# A minibinder against a molybdenum cofactor carrier

A phenylalanine on one of the target's helices offers a binder an aromatic surface, with leucines and charged side chains nearby. The target is a molybdenum cofactor carrier from Pseudomonadota, and the binder is a 68-residue helical protein.

Target sequence: MDDVFVPGPGFKLVAGGQTGADRAALDWAIGQGVPHGGWCPRGRKTEDGVLPDRYLLQETPTAAYLQRTEWNVRDSDATLIFTLDDRLDGGSKRTGAFADSLGKPWLHVRPGVHPKYVARFLARHGVGTLNVAGKRESSAPGIGELVRQVLSQALRPGPGAGQS

Starting binder sequence: DEDDESEEEMEEFFAILVAIGARRFAGSRRAFLRYLARILIRLLRSGSPHQRRNIRIFLRVVRRYLAQ

Computed backbone of the complex, before any changes:
């Protein structure tokens, strides 16, 4: 229990659809049979083009990246913020500020964070809808691999999570 | 997940924060002002190379909101 989080039947992973942390989390969820979703900007824009339809994200009313970021924090129980750097900056820091303002828990995940601390965070907050945020791939090459590694090691989806 | 700290980005960010607080504390002007003060204190303590600019932008957004 303390070292691995087992999602409940209603567990869902949400993200903003951008390359890097967002996309890796969505791809991980799809590959695990975990329900996924989230908000993306109007036009489904990302740095590598229009987000493919297999990602079941809804569009916010505007094309602003910050609007979809706020809405993903608002509409989740908790947020994991992935970076390759030791400290939050730029958009990642703003995501944490949205979470603080909305009264939502969040955890900064960087290389070297043991996945058991992620699992304990998720269990402590009883997370049913998990938001994943972090750097885009162009800004942090390798961020997607960190996300996949941590989620795979921290979460063990039960038969019900992927079987509905 | 965006890294831009342009003045336009910061203004949009603060506008969203003010809107969050306005909804969250709609029943109490005192609670809303305390929320805004907490944001200002964080900006004052941030150590950012853009600290003064960000404070000016935040105060401009707050003044615009309160003038409505």
């Amino acid at each position: 229990m303390d070292d691995v989080f087992v999602p409940g039947p209603g567990f869902k992973l949400v993200a903003g659809g951008q390359t890097g942390a967002d996309r890796a989390a969505l791809d991980w969820a799809i590959g695990q049979g975990v329900p996924h979703g989230g908000w993306c900007p109007r036009g489904r824009k990302t740095e590598d083009g229009v987000l493919p339809d297999r990602y079941l994200l809804q569009e916010t009313p505007t094309a602003a990246y910050l609007q979809r970021t706020e809405w993903n924090v608002r509409d989740s129980d908790a947020t994991l913020i992935f970076t390759l750097d030791d400290r939050l900056d730029g958009g990642s820091k703003r995501t944490g500020a949205f979470a603080d303002s909305l009264g939502k828990p969040w955890l900064h995940v960087r290389p070297g964070v043991h996945p058991k601390y992620v699992a304990r965070f998720l269990a402590r907050h009883g997370v049913g809808t998990l938001n994943v945020a972090g750097k885009r791939e162009s800004s942090a090459p390798g961020i997607g691999e960190l996300v996949r590694q941590v989620l795979s090691q921290a979460l063990r989806p039960g038969p019900g999570a992927g079987q509905s | 997940d965006e890294d831009d700290e342009s003045e336009e980005e910061m203004e949009e960010f603060f506008a969203i924060l003010v809107a969050i607080g306005a909804r969250r504390f709609a029943g109490s002007r005192r609670a809303f002002l305390r929320y805004l003060a907490r944001i200002l204190i964080r900006l004052l303590r941030s150590g950012s190379p853009h600290q003064r600019r960000n404070i000016r932008i935040f105060l401009r957004v707050v003044r615009r909101y309160l003038a409505q």

That phenylalanine is Phe98. The binder's first helix lies across it, while the binder's acidic N-terminal loop runs past the target's Arg94. All structures and binding effects here come from computation, not measurement. Each design alters the working design, the best so far.

## Glu5 to Asp

Binder Glu5, in the N-terminal loop, grazes the target's Gly90 and Arg94. The binder with Asp here is predicted to match the working design, and the change is not kept. Asp5 forms a salt bridge with Arg94, but an exposed ion pair may add little.

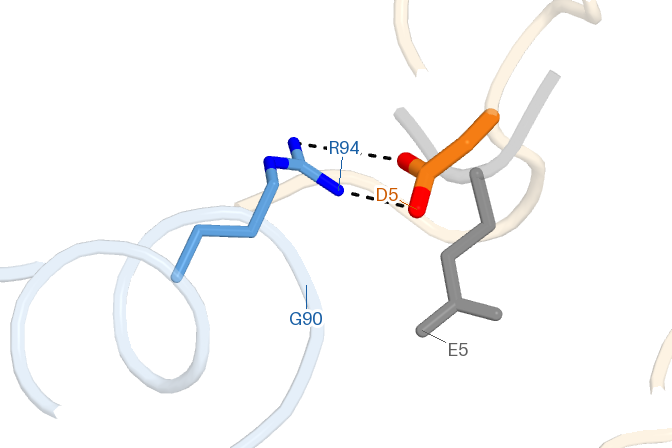
Glu5 to Asp near target Gly90 and Arg94, with the old side chain gray, the new one orange and target residues blue. Throughout, dashed lines are the polar contacts of just the one model drawn; the text follows the consensus of the predictions, so the two can differ.

## Leu40 to Ala

Binder Leu40, in the second helix, has no lasting contact with the target. With Ala in its place, the binder is expected to bind about as tightly. Ala40 also stays clear of the target, which probably explains the indifference. Leu40 remains.

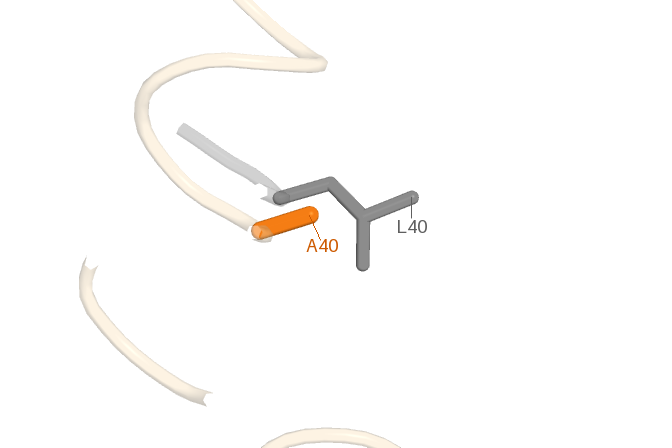
Leu40 to Ala, with no target residue near enough to show.

## Asp1 to Ala, Glu9 to Arg and Arg23 to Met

Binder Asp1 brushes target residues including Arg68 and Arg136, Glu9 grazes Leu66 and Arg94, and Arg23 pairs with Glu70. With these three changes, predicted binding gets far worse, and they are discarded. No reliable complex emerges, and this design alone cannot show which change is responsible.

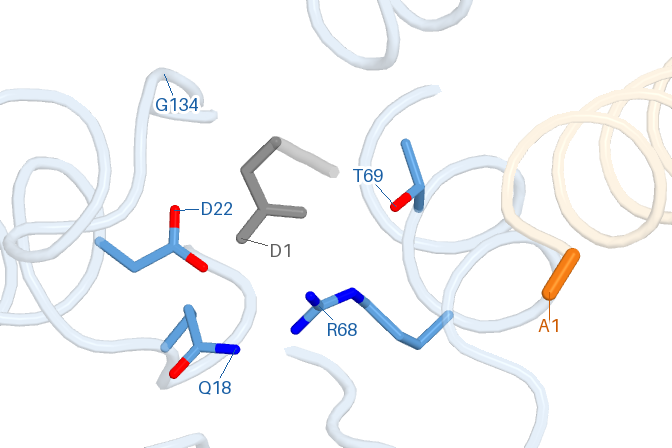
Asp1 to Ala, overlaid on the earlier pose, with target Gln18, Asp22, Arg68, Thr69 and Gly134.

## Glu12 to Ala

Binder Glu12, in the first helix, rests against the target's Leu66. Ala leaves the modelled binder about as sticky as before, so Glu12 stays. Ala12 hardly reaches Leu66, suggesting that this contact is dispensable.

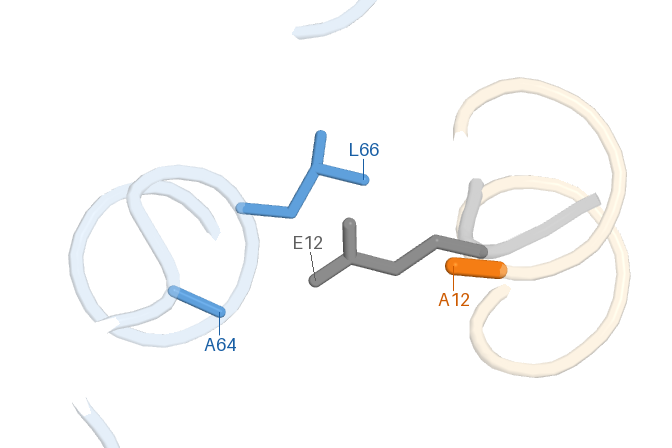
Glu12 to Ala beside target Ala64 and Leu66.

## Glu9 to Arg

Binder Glu9, at the edge of the target's Leu66 and Arg94, now changes alone. Once Arg is in place, the binder is predicted to bind far more loosely, and the change is dropped. The model finds no convincing placement. A positive charge may be repelled by Arg94, and this change could by itself account for the earlier triple's result.

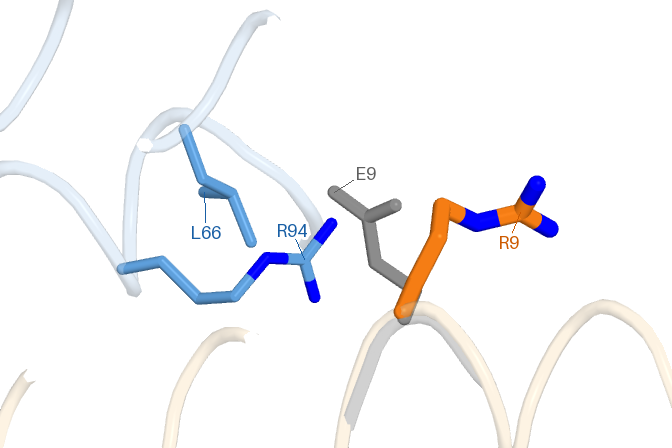
Glu9 to Arg, overlaid on the earlier pose, with target Leu66 and Arg94.

## Arg23 to Asp

Binder Arg23, in the first helix, forms a salt bridge with the target's Glu70. The binder with Asp23 is predicted to perform like the working design, which stands. Asp23 makes no lasting contact, so the bridge appears to contribute little.

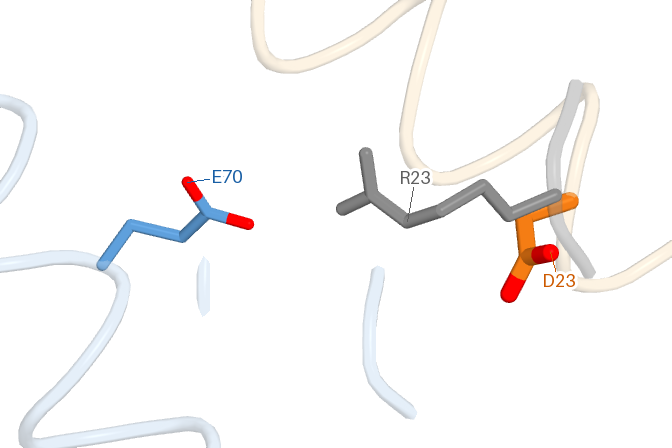
Arg23 to Asp near target Glu70.

## Asp4 to Tyr, Glu9 to Ile and Ile16 to Tyr

Binder Asp4 makes a backbone hydrogen bond to the target's Arg94, Glu9 grazes Leu66 and Arg94, and Ile16 lies against Leu66, Glu70 and Phe98. With all three changed, the binder is expected to bind about as tightly, and none is kept. Tyr4 only brushes Arg94, Ile9 remains peripheral, and Tyr16 meets Leu66, Gln67 and Phe98. Binder Phe13 gains contact with Leu66, and Ile20 with Phe98, so gains and losses may cancel.

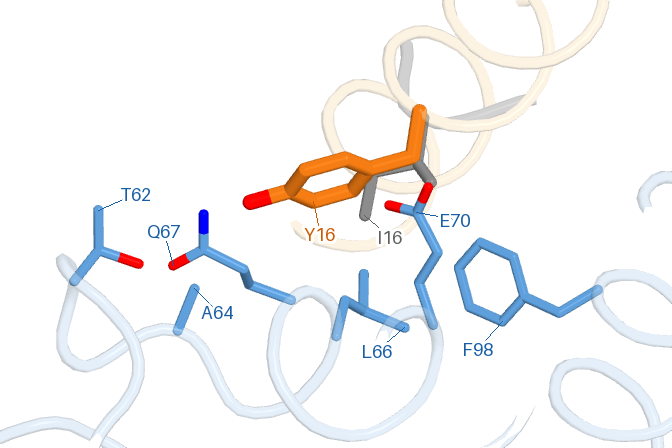
Ile16 to Tyr among target Thr62, Ala64, Leu66, Gln67, Glu70 and Phe98.

## Phe13 to Leu

Binder Phe13, in the first helix, nestles against the target's Arg94, Ala97 and Phe98. With Leu here, predicted binding gets far worse, and Phe13 stays. No dependable complex is found. Leucine is hydrophobic too, but probably cannot replace a flat ring between an arginine and another aromatic side chain.

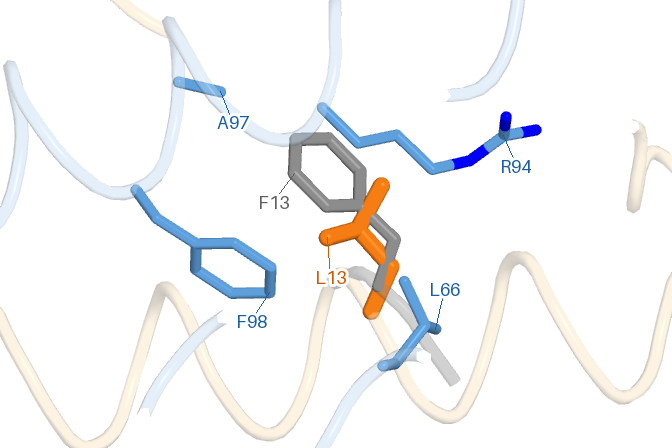
Phe13 to Leu, overlaid on the earlier pose, with target Leu66, Arg94, Ala97 and Phe98.

## Arg24 to Ile

Binder Arg24 hydrogen-bonds to the backbone of the target's Ser101. Ile renders the modelled binder far less sticky and is rejected. The binder has no well-defined placement. Ser101 lies near a helix end, where free carbonyls welcome a donor, and isoleucine's inability to supply one may explain the loss.

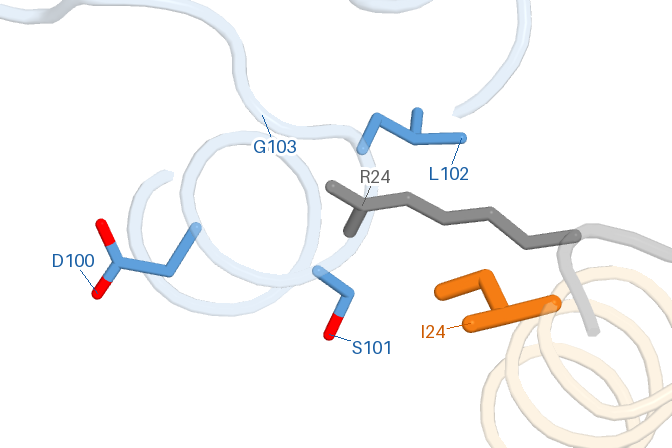
Arg24 to Ile, overlaid on the earlier pose, with target Asp100, Ser101, Leu102 and Gly103.

## Ala19 to Arg, Ile55 to Leu and Tyr65 to His

Binder Ala19 sits in the first helix, and binder Ile55 and Tyr65 in the third. None holds a contact with the target. Once all three change, the binder is predicted to bind more tightly, and this becomes the working design. Arg19 takes over the salt bridge to target Glu70 from Arg23, while Leu55 and His65 stay off the interface. Arg19 may be better placed for that pairing, but no design isolates its effect.

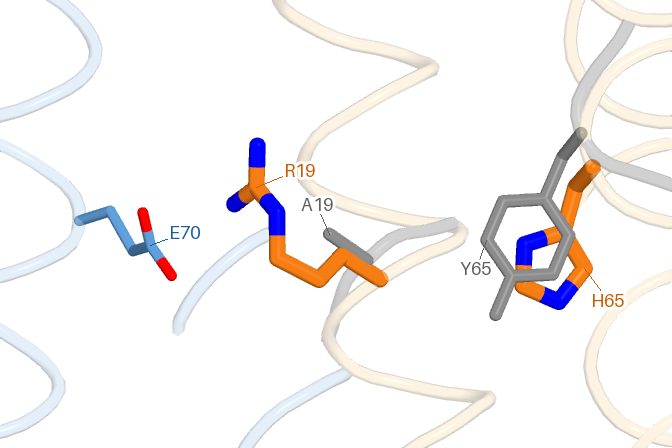
Ala19 to Arg and Tyr65 to His, with target Glu70.

## Asp3 to Ile, Phe13 to Trp and Leu17 to Tyr

Binder Asp3 skims the target's Asp89, Gly90, Gly91 and Arg94. Phe13 lies against Arg94, Ala97 and Phe98, and Leu17 against Phe98. The binder with these changes is predicted to fall far short of the working design and is set aside. It docks elsewhere, with Ile3 on target Tyr117 and Arg120, Trp13 around His114 and Val150, and Tyr17 on Pro111 and Leu146. The larger rings may not fit the original site, though the changes cannot be separated.

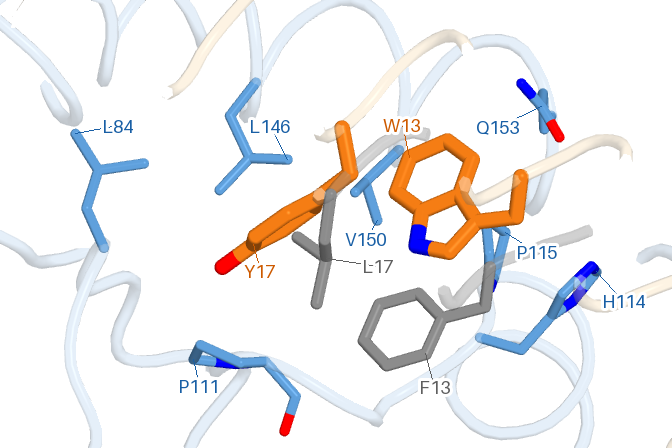
Phe13 to Trp and Leu17 to Tyr, with the old binder overlaid on the new pose near target Leu84, Pro111, His114, Pro115, Leu146, Val150 and Gln153.

## Ser48 to Asp

Binder Ser48 lies in a loop with no lasting target contact. With Asp here, the binder is expected to bind more tightly, and the change joins the working design. Asp48 makes no contact either. Instead, binder Asp1 gains a hydrogen bond to target Thr95 and contact with Gly134, and Glu2 pairs with Arg68. The contacts do not explain how position 48 brings this about.

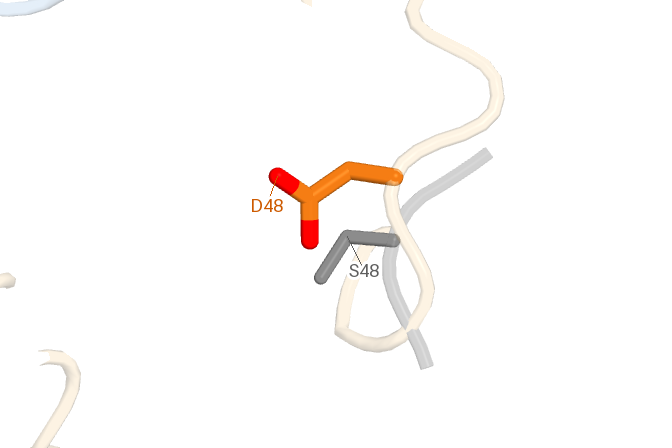
Ser48 to Asp, with no target residue near enough to show.

## Phe13 to Pro

Binder Phe13, the ring against the target's Arg94, Ala97 and Phe98, becomes Pro. Predicted binding gets far worse, so Phe13 is retained. No credible complex results. As with leucine, the missing ring is a likely cause, and proline may also disrupt the helix.

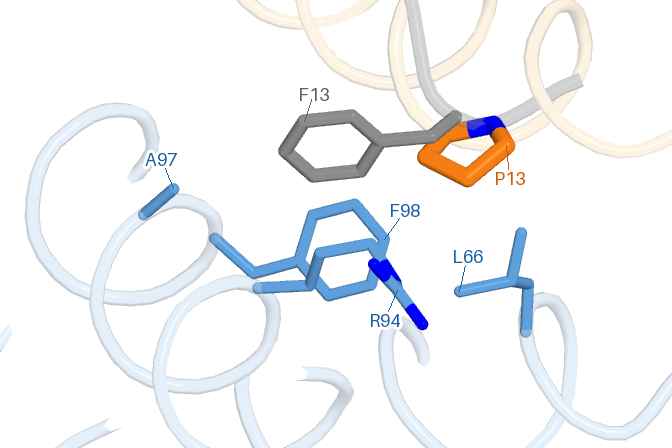
Phe13 to Pro, overlaid on the earlier pose, with target Leu66, Arg94, Ala97 and Phe98.

## Ile16 to Lys

Binder Ile16 covers the target's Leu66, Glu70 and Phe98. Lys makes the modelled binder less sticky and is not kept. Lys16 still touches Leu66 and Phe98 and adds a salt bridge to Glu70, while binder Asp1 loses its contacts with Gly91 and Ser92. Since Tyr16 is tolerated alongside other changes, the likely cost is a charge placed against a nonpolar patch.

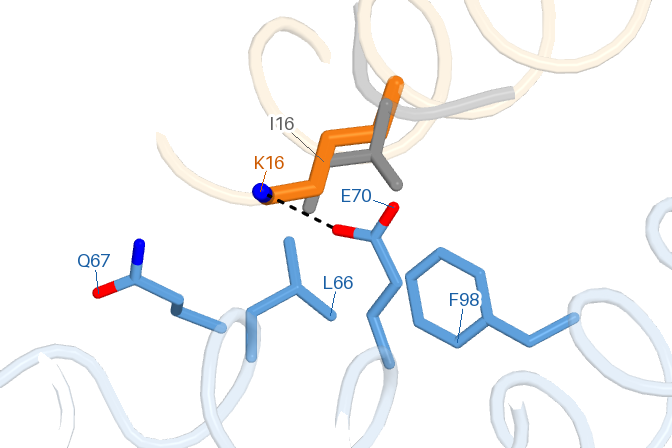
Ile16 to Lys among target Leu66, Gln67, Glu70 and Phe98.

## Phe13 to Ile, Arg24 to Met and Arg42 to Lys

Binder Phe13 sits against the target's Arg94, Ala97 and Phe98, Arg24 bonds to the Ser101 backbone, and Arg42 pairs with Asp100 in the starting complex. Once all three are replaced, the binder is predicted to bind far more loosely, and the set is dropped. Its position on the target is unresolved. Losing either the ring or the Arg24 donor could suffice, so Lys42 cannot be judged.

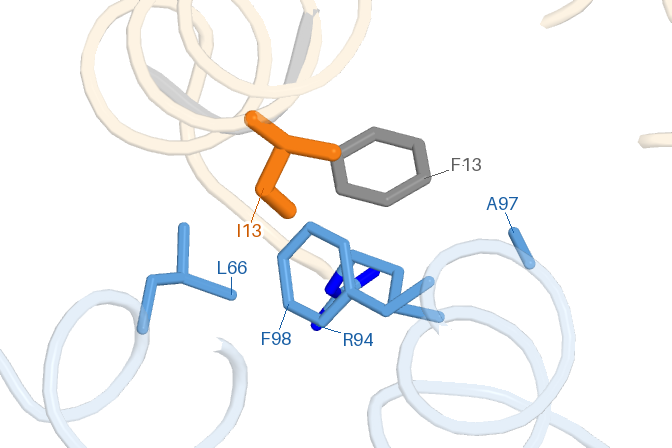
Phe13 to Ile, overlaid on the earlier pose, with target Leu66, Arg94, Ala97 and Phe98.

## Asp1 to Ile

In the working design, binder Asp1 touches the target's Gly91 and hydrogen-bonds to Ser92, Thr95 and Gly134. The binder with Ile1 is predicted to underperform, so Asp1 stays. Ile1 makes no lasting contact, and neighbouring Glu2 loses its hold on target Gln18, Tyr65 and Arg68. A nonpolar side chain probably cannot secure the tail in this polar region.

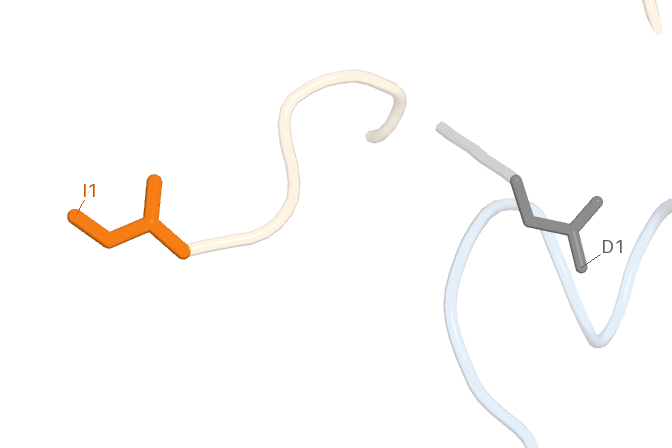
Asp1 to Ile, with the old binder overlaid on the new pose and no target residue near enough to show.

## Glu9 to His

Binder Glu9 now rests on the target's Leu66. With His here, the binder is expected to bind more tightly, and this becomes the working design. His9 keeps that contact, and binder Phe13 also reaches Leu66. In the tail, Asp1 trades contacts with target Gly91 and Ser92 for a salt bridge to Arg136, and Glu2 settles against Gln18. A mostly neutral ring may suit Leu66 while avoiding the repulsion suspected for Arg9.

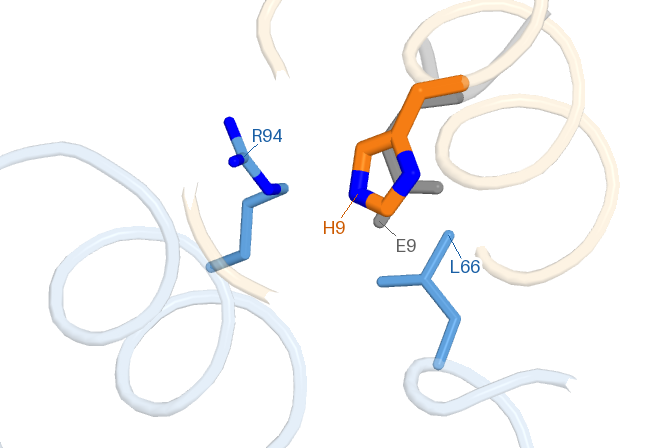
Glu9 to His beside target Leu66 and Arg94.

## The final design and what the target favors

The best design carries Glu9 to His, Ala19 to Arg, Ser48 to Asp, Ile55 to Leu and Tyr65 to His. It is predicted to bind far better than the starting binder, with a confidently modelled interface.

Final binder sequence: DEDDESEEHMEEFFAILVRIGARRFAGSRRAFLRYLARILIRLLRSGDPHQRRNLRIFLRVVRRHLAQ

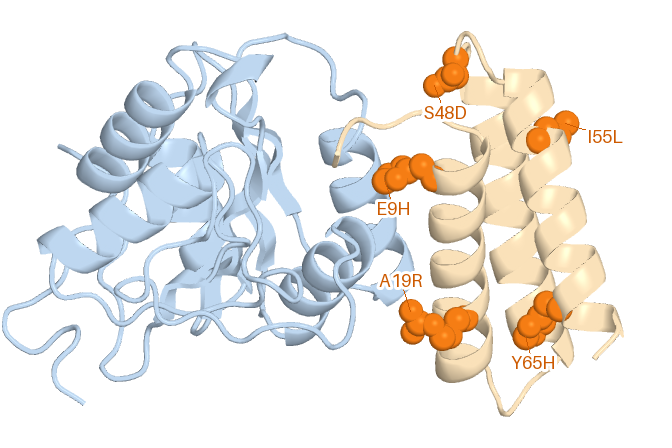
The final complex, with the target pale blue, the binder pale orange and side chains that differ from the start as orange spheres.

The predictions favor a nonpolar centre on the binder's first helix. Phe13 meets the target's Leu66, Arg94, Ala97 and Phe98, flanked by Ile16, Leu17 and Ile20. Every design that replaces Phe13 fares far worse, and Lys at position 16 is costly despite its salt bridge.

Around that centre, they favor Arg24 as a donor to the target's Ser101 backbone and His9 against Leu66. Arg19 pairs with Glu70, though its own contribution is unproven. The binder's acidic tail suits the target's Arg68, Arg94, Lys135 and Arg136, while binder positions 12, 23 and 40 tolerate the single changes tried. Beyond preserving Phe13 and keeping position 16 uncharged, the predictions argue against Arg at position 9 and nonpolar side chains at positions 1 and 24.